Point mutations in an antibody Fv against a DUF2853 family protein

Target, a DUF2853 family protein: MADTDWSEDVKKYVPDADDNAIAGIVRHCGIALQSRDASLVSFTDKSELERVREKFLKKKLGLSMSDAELDGAIATIGDKLKDVRNKNRVTVYYLLADHFGKLSDFA

Starting Fv, heavy and light chains: VH: QLQLQESGPGLVKPSETLTLTCTVSGGSSMNPFAAYVWIRQPPGKGLEWIGHIFVDGAAHYNPSLKSRVTVSVDTSKNQFSLKLNSVAATDTALYYCARDGLKNSLGIFAIWGQGTLVTVSS VL: QSALTQPASVSGSPGQSITISCTGTSSDDDDYFFVSWYQQHPGKAPELMIYKTSERPSGVSDRFSGSKSGNTASLTISGLQAEDEADYYCSSLGDDLRVVFGGGTKLTVL

This is the structural model for those sequences.
């Protein structure tokens, strides 16, 4: 099990997901996707979730809601993925961008 | 099965513009997850990444060449192209096209063209 | 941006193991240092031998292996054969999506 097809994993949750939007998120993740650990999001690691909030939600998506509101959205996505041991960063980021209506930023 | 093939002139005069085209064949439409890449190799020297383009038109270039280079894509023809302005003898090289991406991870060149030699000479 | 340094040449005898190094700059986080390795025979296009530092594509001999320590990646070729005589390049993706190649290493099989 050497390589993950990121678009296949996204489509488990959003079967009609737009490949162009997925590809844009893959580019945003960049070199992290070559790391097994960095290609995943740990919902039990506070510093990881802070990076998701600060770098992806605030900086990349341009969101200006409070930290509490952004953390709530992260928790909502985490709950959707609770039955999955390994939570792929591309999938988490896709679901967050979809949650905030920001997928067009990547297509 | 997927194949890349370079085409263009083998000889270009100094100060002119080099134009090369790479045709992507043996598959369906160009892959939005991939970058389409130009790489060159001067005779007896190493590989130099020139730049790339994605199907949406986003492109990045080697800073040493950025003032002279443009990469473009035409998805309706399954082609991407290199333009290198104001060529000099030091631009003599084998020019390769390649596809960047393996299982949606970038920075990995699994598919290469055969290469085309371009000589810059008076 | 990043530079990759390789030795200019390496040599070995048939049956030996050899290692080719590829060192990035110290400014790179080693959690984000990953390389691909390419073999190039004279007159031919490069061929992918290793990606993600240690993964082999289908069809590449298991005599080829990759590893890293800090900001240095290594390609190891065990059971050296005459056909392994070639030029070897590493490459790495930068955080700006630009790619850099190492200067290349000529492997001679004696």
């Amino acid at each position: 099990m050497a390589d993950t097809d990121w678009s296949e994993d996204v489509k488990k949750y959003v079967p009609d997901a737009d490949d162009n939007a997925i590809a844009g998120i893959v580019r945003h993740c960049g070199i992290a996707l070559q790391s097994r650990d960095a290609s995943l999001v740990s919902f039990t690691d506070k510093s990881e979730l802070e990076r998701v909030r600060e770098k992806f939600l605030k900086k990349k998506l341009g969101l200006s809601m409070s930290d509490a509101e952004l953390d709530g959205a992260i928790a909502t996505i985490g709950d959707k993925l609770k039955d999955v041991r390994n939570k792929n960063r591309v999938t988490v980021y896709y679901l967050l961008a979809d949650h905030f209506g920001k997928l067009s930023d990547f297509a | 099965q997927l194949q890349l093939q370079e085409s263009g002139p083998g000889l270009v005069k100094p100060s002119e513009t080099l134009t090369l085209t790479c045709t992507v064949s043996g598959g369906s439409s160009m892959n939005p997850f991939a970058a389409y890449v130009w790489i060159r190799q001067p005779p007896g020297k190493g590989l130099e990444w020139i730049g790339h383009i994605f199907v949406d038109g986003a492109a990045h270039y080697n800073p040493s060449l950025k003032s002279r280079v443009t990469v473009s894509v035409d998805t309706s023809k399954n082609q991407f192209s290199l333009k290198l302005n104001s060529v000099a003898a030091t631009d003599t090289a084998l020019y390769y096209c390649a596809r960047d991406g393996l299982k949606n991870s970038l920075g990995i060149f699994a598919i290469w063209g055969q290469g085309t030699l371009v000589t810059v000479s008076s | 941006q990043s530079a990759l340094t390789q030795p200019a040449s390496v040599s070995g005898s048939p049956g030996q193991s050899i290692t080719i190094s590829c060192t990035g700059t110290s400014s790179d986080d080693d959690d984000y240092f990953f390389v691909s390795w390419y073999q190039q025979h004279p007159g031919k296009a490069p061929e992918l031998m290793i990606y993600k530092t240690s993964e082999r594509p289908s069809g590449v001999s298991d005599r080829f292996s990759g590893s890293k320590s800090g900001n240095t990646a290594s390609l190891t070729i065990s059971g050296l054969q005459a056909e392994d005589e070639a030029d070897y390049y590493c490459s790495s993706l930068g955080d700006d999506l630009r790619v850099v190649f190492g200067g290349g290493t000529k492997l001679t099989v004696l």

The site takes in the target's N-terminal stretch, Asp3 to Ser7, and a mostly helical region from Asp19 to Ala38. In the starting design, heavy Phe33 lies against target Ser7, Asp19, Ile22, Ala23 and Val26. Target Arg27 forms a salt bridge with heavy Asp56 and is flanked by heavy Phe54, heavy Leu106 and light Leu97. Light Tyr32, Phe34 and Leu93 gather around target Ile31, while CDR-H3 and light Lys52 reach target Gln34 and the acidic N-terminal stretch.

Residues are numbered sequentially along each chain, with no antibody numbering scheme. All complexes are models, and the binding outcomes are predictions drawn from them rather than measurements. Each mutant is made from and compared with the parent, the best design up to that point.

1. Light L93V is predicted to be strongly affinity-reducing. In CDR-L3, valine still rests on target Ile31 as leucine does, but light Phe34 loses its contact with that residue and heavy Leu106 comes away from target Arg27. The shorter, beta-branched side chain probably supports the surrounding hydrophobic cluster less well. The starting design remains the parent.

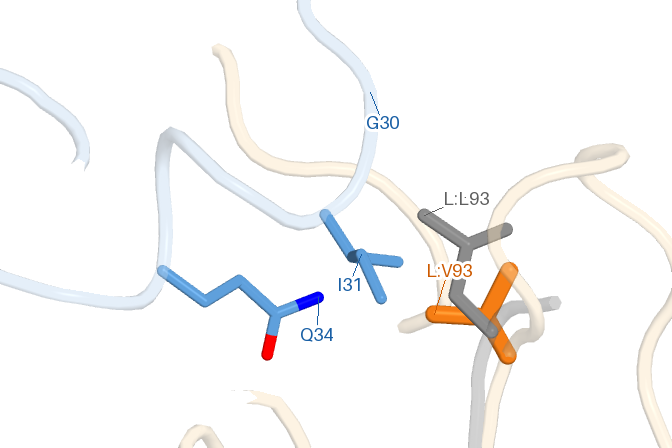
Light L93V, with the old side chain in gray, the new one in orange, and target Gly30, Ile31 and Gln34 in blue. In every panel, a dashed line is a polar contact in that particular model; the discussion ignores those that don't recur across predictions.

2. When it comes to heavy F54V, predicted binding gets much worse. The parent's CDR-H2 phenylalanine lies against target Arg27, whereas the mutant cannot be placed reliably on the target. An aromatic ring offers arginine a broad, flat face, which valine is presumably too small to replace. The mutation is dropped.

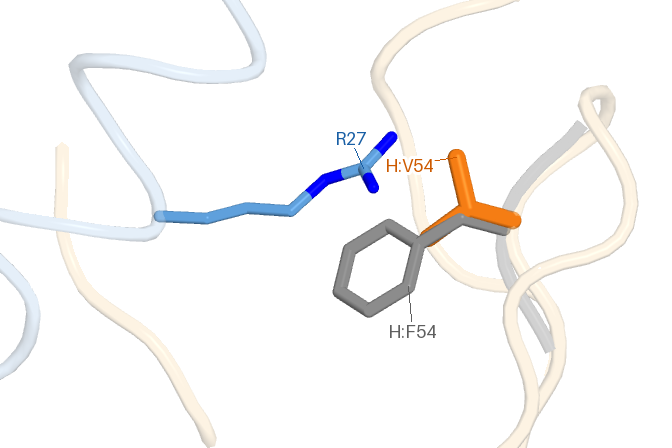
Heavy F54V laid onto the parent's pose, beside target Arg27.

3. In silico, the affinity of the light Y32D mutant declines relative to the parent. Tyrosine in CDR-L1 covers target Ile31, Ala32 and Ala38, while aspartate only grazes Ile31. The contacts of light Phe34 with target Ile31 and heavy Leu106 with target Arg27 also go. A short, charged side chain seems a poor match for this nonpolar patch, and tyrosine stays.

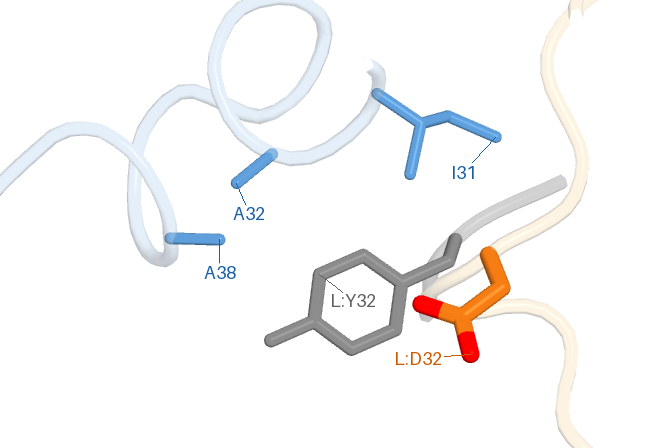
Light Y32D with target Ile31, Ala32 and Ala38.

4. The prediction for heavy F54Y is roughly affinity-neutral. Tyrosine keeps the ring contact with target Arg27. Elsewhere, heavy Pro32 meets target Asn20, heavy Lys103 forms a salt bridge with target Asp5, and heavy Leu106 reaches target Gly30, all without a clear net benefit. Set beside the valine mutant, this suggests that the ring matters and the hydroxyl is merely tolerated. The parent keeps phenylalanine.

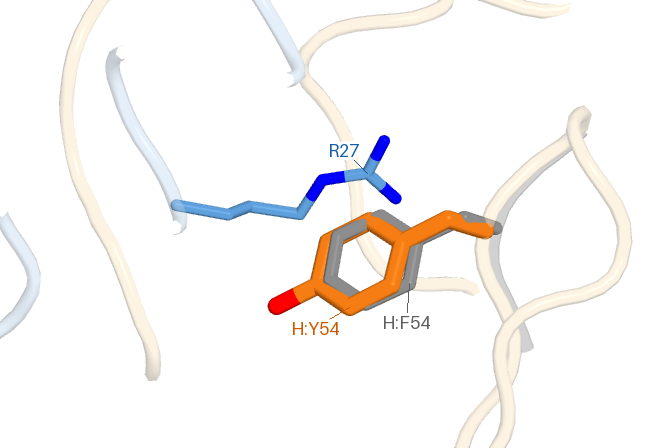
Heavy F54Y next to target Arg27.

5. With light D31L, modelled binding to the target gets worse. Neither aspartate nor leucine at this CDR-L1 position holds a consistent contact with the target, yet nearby light Phe34 loses its packing against target Ile31. The effect may be indirect, with the aspartate helping to shape the loop that presents the aromatic side chains. The mutation is not kept.

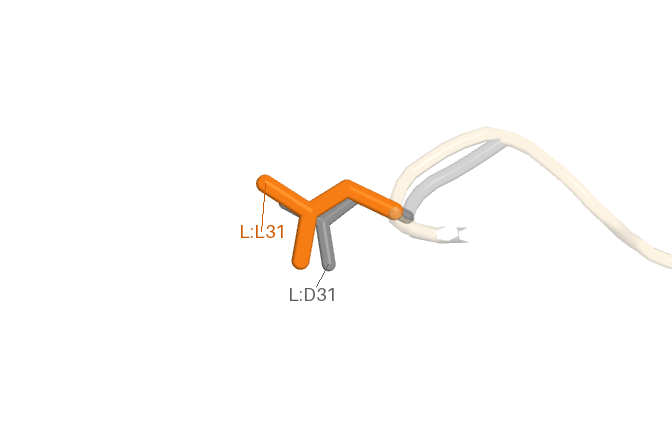
Light D31L, with no target residue near enough to be drawn.

6. The computed affinity of the heavy P32W mutant falls far below the parent's. Proline in CDR-H1 skims target Asp19, Asn20, Ala23 and Arg27, and with tryptophan there is no dependable model of the complex. The indole may be too bulky so close to the helix, or the loop may need proline's rigid backbone. Proline is retained.

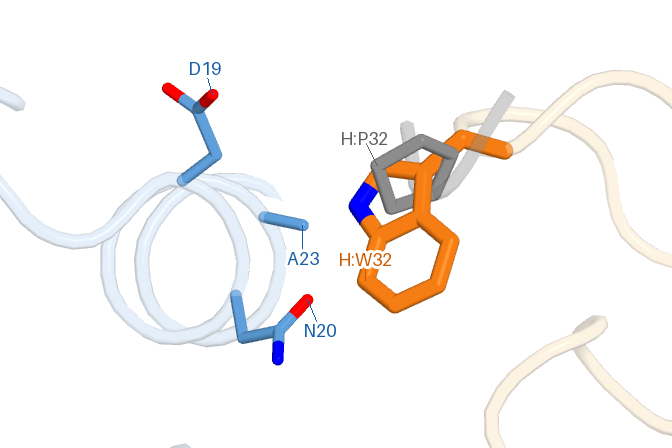
Heavy P32W with target Asp19, Asn20 and Ala23.

7. Heavy F33W is modelled as strongly affinity-reducing. The parent's CDR-H1 phenylalanine fits against target Ser7, Asp19, Ile22, Ala23 and Val26, but the mutant's position on the target is uncertain. Tryptophan preserves the aromatic character, so its greater size is the likelier problem on a surface bounded by helical residues. The parent is unchanged.

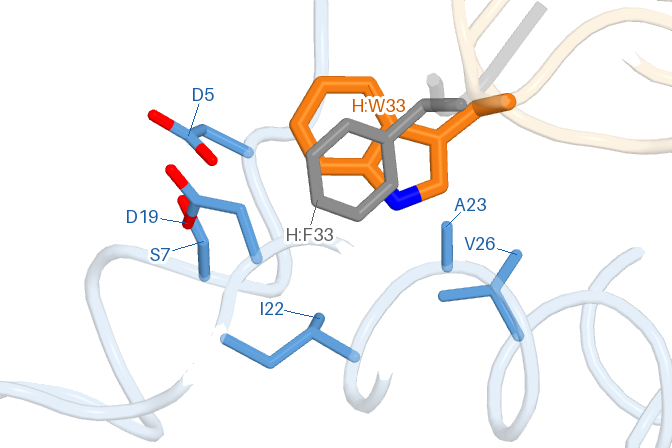
Heavy F33W among target Asp5, Ser7, Asp19, Ile22, Ala23 and Val26.

8. As for heavy A58E, predicted binding stays about where it is. Alanine in CDR-H2 hardly reaches target Arg27, whereas glutamate forms a salt bridge with it, and heavy Lys103 gains another with target Asp3. The arginine already has a partner in heavy Asp56, so a further ion pair may only repay the cost of stripping water from the charges. The mutation is not carried forward.

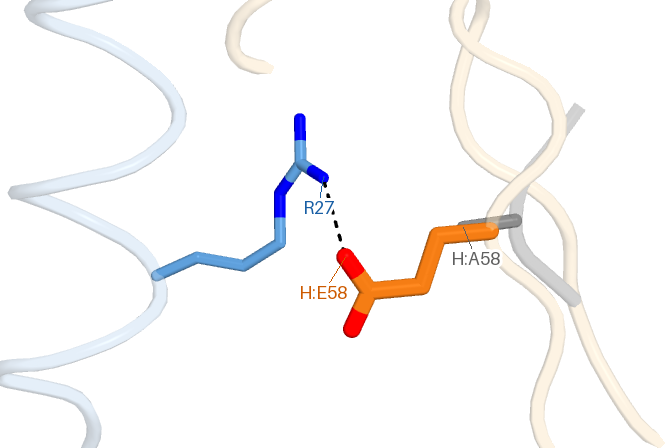
Heavy A58E beside target Arg27.

9. In silico, the affinity of the light E55D mutant improves over the parent. Glutamate at this CDR-L2 position has no stable contact with the target, and the shorter aspartate sits close to target Asp3. Neighbouring negative charges would ordinarily repel, so the contacts do not explain the gain. This mutant becomes the parent.

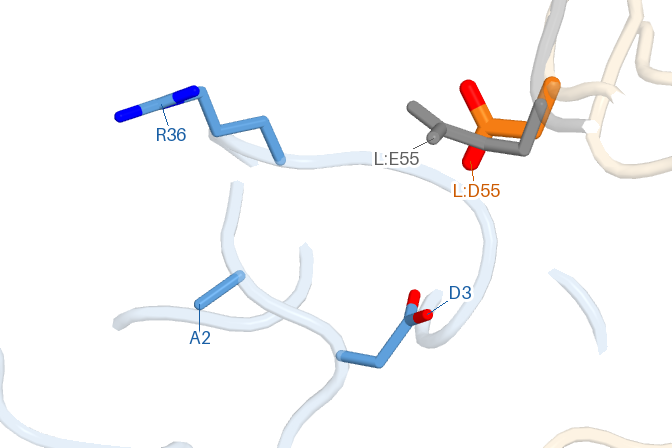
Light E55D with target Ala2, Asp3 and Arg36.

10. The prediction for heavy G107Q is strongly affinity-reducing. Glycine in CDR-H3 just brushes target Gln34, and the glutamine mutant yields no trustworthy binding pose. There may be no room for a side chain here, or the loop may rely on backbone angles that glycine adopts most easily. The parent, with light E55D, stands.

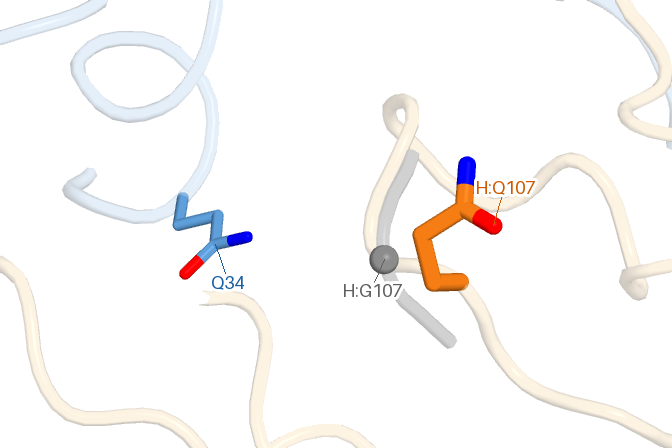
Heavy G107Q next to target Gln34.

11. When it comes to heavy I108R, predicted binding gets much worse. The parent's CDR-H3 isoleucine sits against target Gln34, while the mutant complex is too uncertain for contacts to be assigned. Although target Asp3 offers an opposite charge nearby, a long, flexible arginine probably cannot reproduce the compact nonpolar packing. Isoleucine stays.

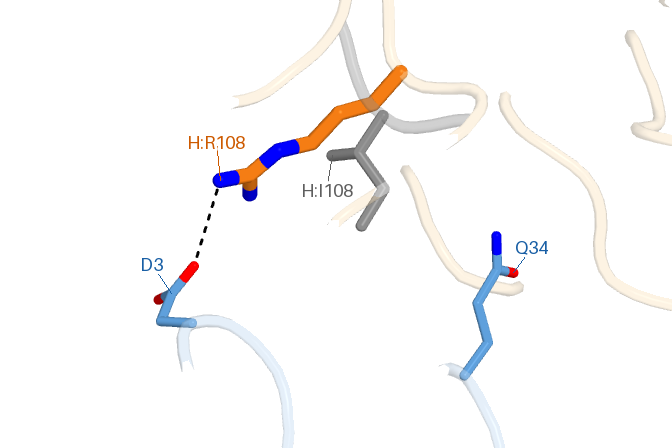
Heavy I108R with target Asp3 and Gln34.

12. The modelled affinity of the heavy G107S mutant declines sharply relative to the parent. Glycine's glancing contact with target Gln34 again gives way to an unresolved pose. Since small serine fares badly just as glutamine does, the position likely needs glycine itself, for its backbone freedom or its lack of a side chain. The mutation is dropped.

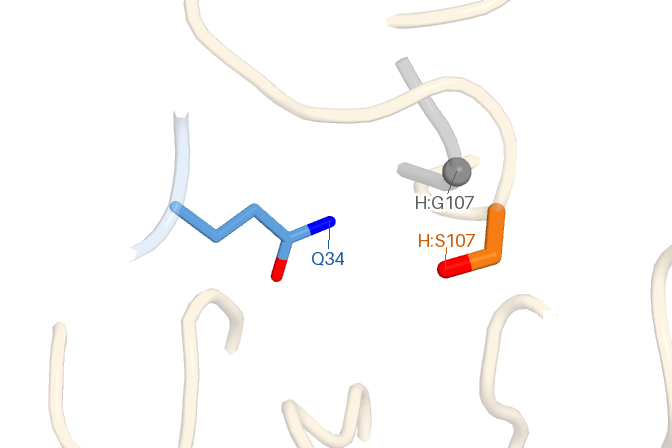
Heavy G107S laid onto the parent's pose, beside target Gln34.

13. Heavy F33V is predicted to be affinity-enhancing. In the current parent, phenylalanine spreads across target Ser7, Asp19, Ile22 and Ala23, whereas valine settles on the nonpolar pair Ala23 and Val26. Heavy Pro32 now rests on target Asp19, and hydrogen bonds appear from heavy Asn104 to target Ser7 and from heavy Ser105 to target Trp6. The smaller side chain plausibly lets CDR-H1 and CDR-H3 seat more closely, which also fits the poor result with tryptophan. This mutant, which retains light E55D, becomes the parent.

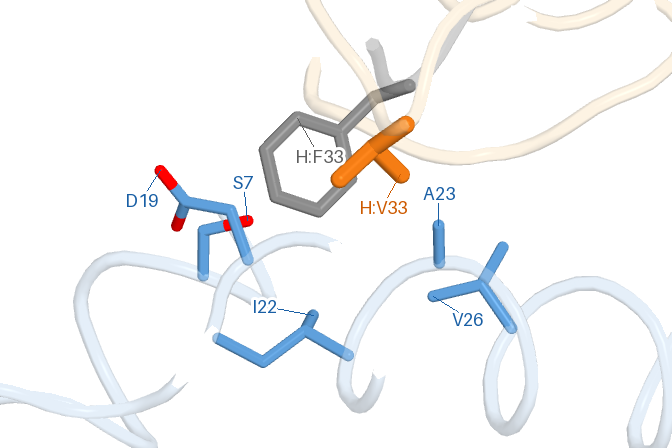
Heavy F33V among target Ser7, Asp19, Ile22, Ala23 and Val26.

14. With light Y32L, computed binding gets much worse. Tyrosine spans target Ile31, Ala32 and Ala38, and the leucine mutant has no convincing placement on the target. Taken with the aspartate mutant, this suggests that hydrophobic character alone is insufficient and that the patch needs the reach and flat shape of the ring. Tyrosine is retained.

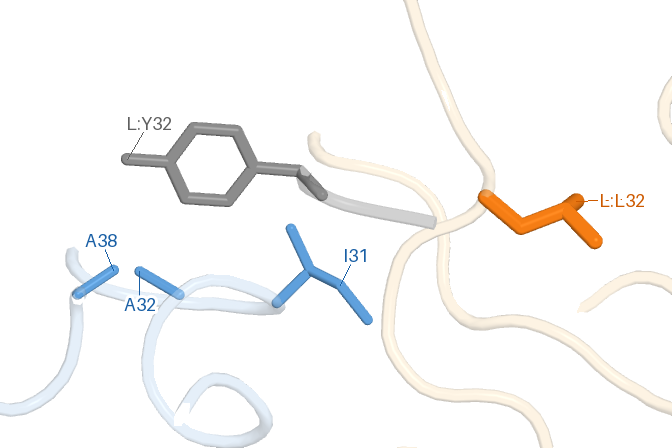
Light Y32L laid onto the parent's pose, with target Ile31, Ala32 and Ala38.

15. In silico, the affinity of the heavy L106G mutant drops far below the parent's. This CDR-H3 leucine presses its side chain against target Val26 and Arg27 while its backbone hydrogen-bonds to target Gln34. With glycine, the model does not settle on a reliable complex. Removing the side chain takes away nonpolar surface and may also loosen the backbone that makes the hydrogen bond. The parent keeps leucine.

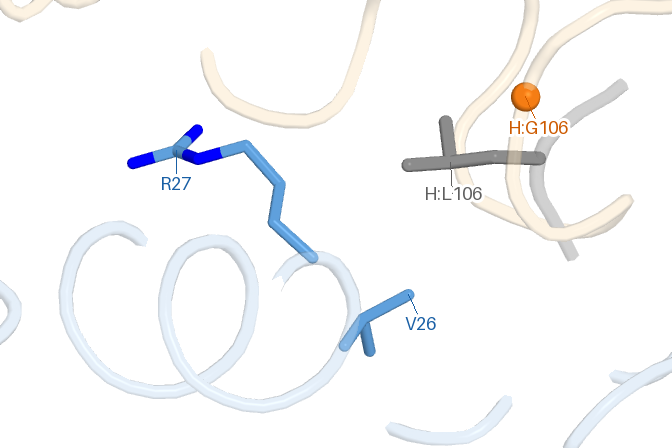
Heavy L106G with target Val26 and Arg27.

16. Light Y51H is modelled as roughly affinity-neutral. This framework tyrosine both touches and hydrogen-bonds to target Asp3, whereas histidine makes no lasting contact with the target. The interaction appears dispensable, perhaps because it involves a loop near the target's terminus where light Lys52 already supplies a salt bridge. With no clear gain, the mutation is not kept.

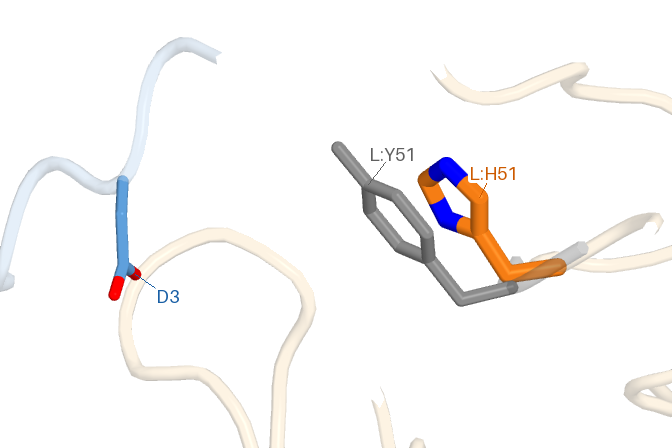
Light Y51H beside target Asp3.

17. As for heavy S105D, predicted binding gets much worse. Serine in CDR-H3 hydrogen-bonds to target Trp6, while aspartate loses that bond and brings a negative charge close to target Asp3. The hydrogen bond from heavy Asn104 to target Ser7 and the contact of light Leu93 with target Gly30 also disappear. Repulsion and the disrupted hydrogen bonds probably both contribute. The parent is unchanged.

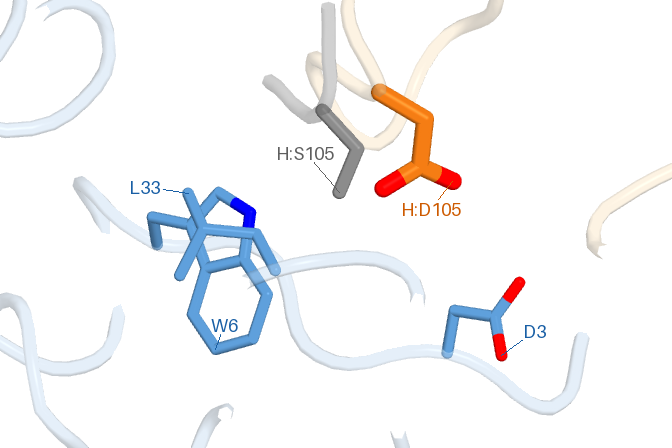
Heavy S105D with target Asp3, Trp6 and Leu33.

The best design overall carries heavy F33V and light E55D. It is predicted to bind better than the starting Fv, with moderate confidence in the modelled interface.

Final Fv: VH: QLQLQESGPGLVKPSETLTLTCTVSGGSSMNPVAAYVWIRQPPGKGLEWIGHIFVDGAAHYNPSLKSRVTVSVDTSKNQFSLKLNSVAATDTALYYCARDGLKNSLGIFAIWGQGTLVTVSS VL: QSALTQPASVSGSPGQSITISCTGTSSDDDDYFFVSWYQQHPGKAPELMIYKTSDRPSGVSDRFSGSKSGNTASLTISGLQAEDEADYYCSSLGDDLRVVFGGGTKLTVL

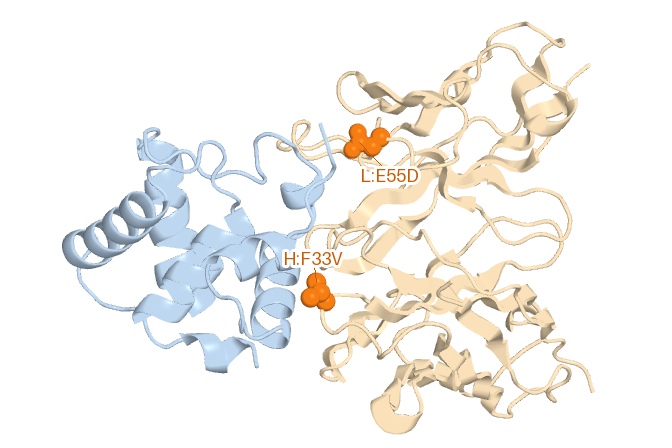
The whole final complex, with the target in pale blue, the Fv in pale orange, and the heavy F33V and light E55D side chains as orange spheres.

Against this target, the predictions favor close, well-sized packing from target Ala23 to Gln34. Heavy position 33 does best with a small nonpolar valine on target Ala23 and Val26, with proline kept at heavy 32, and tryptophan is best avoided at both. Target Arg27 is well served by an aromatic ring at heavy 54, either phenylalanine or tyrosine, alongside heavy Asp56 and Leu106. Around target Ile31, the predictions favor tyrosine at light 32 and leucine at light 93 over the smaller replacements tried. In CDR-H3 they favor keeping heavy Ser105 for hydrogen bonding, heavy Leu106 and Ile108 for nonpolar packing, and heavy Gly107 free of a side chain.

Charge calls for more caution. The predictions disfavor aspartate at light 32 or heavy 105 and arginine at heavy 108, and an extra salt bridge to target Arg27 brings no clear benefit. They do favor aspartate at light 31 and light 55, although neither makes a steady attractive contact with the target, so positions bordering the interface deserve attention along with those that carry it.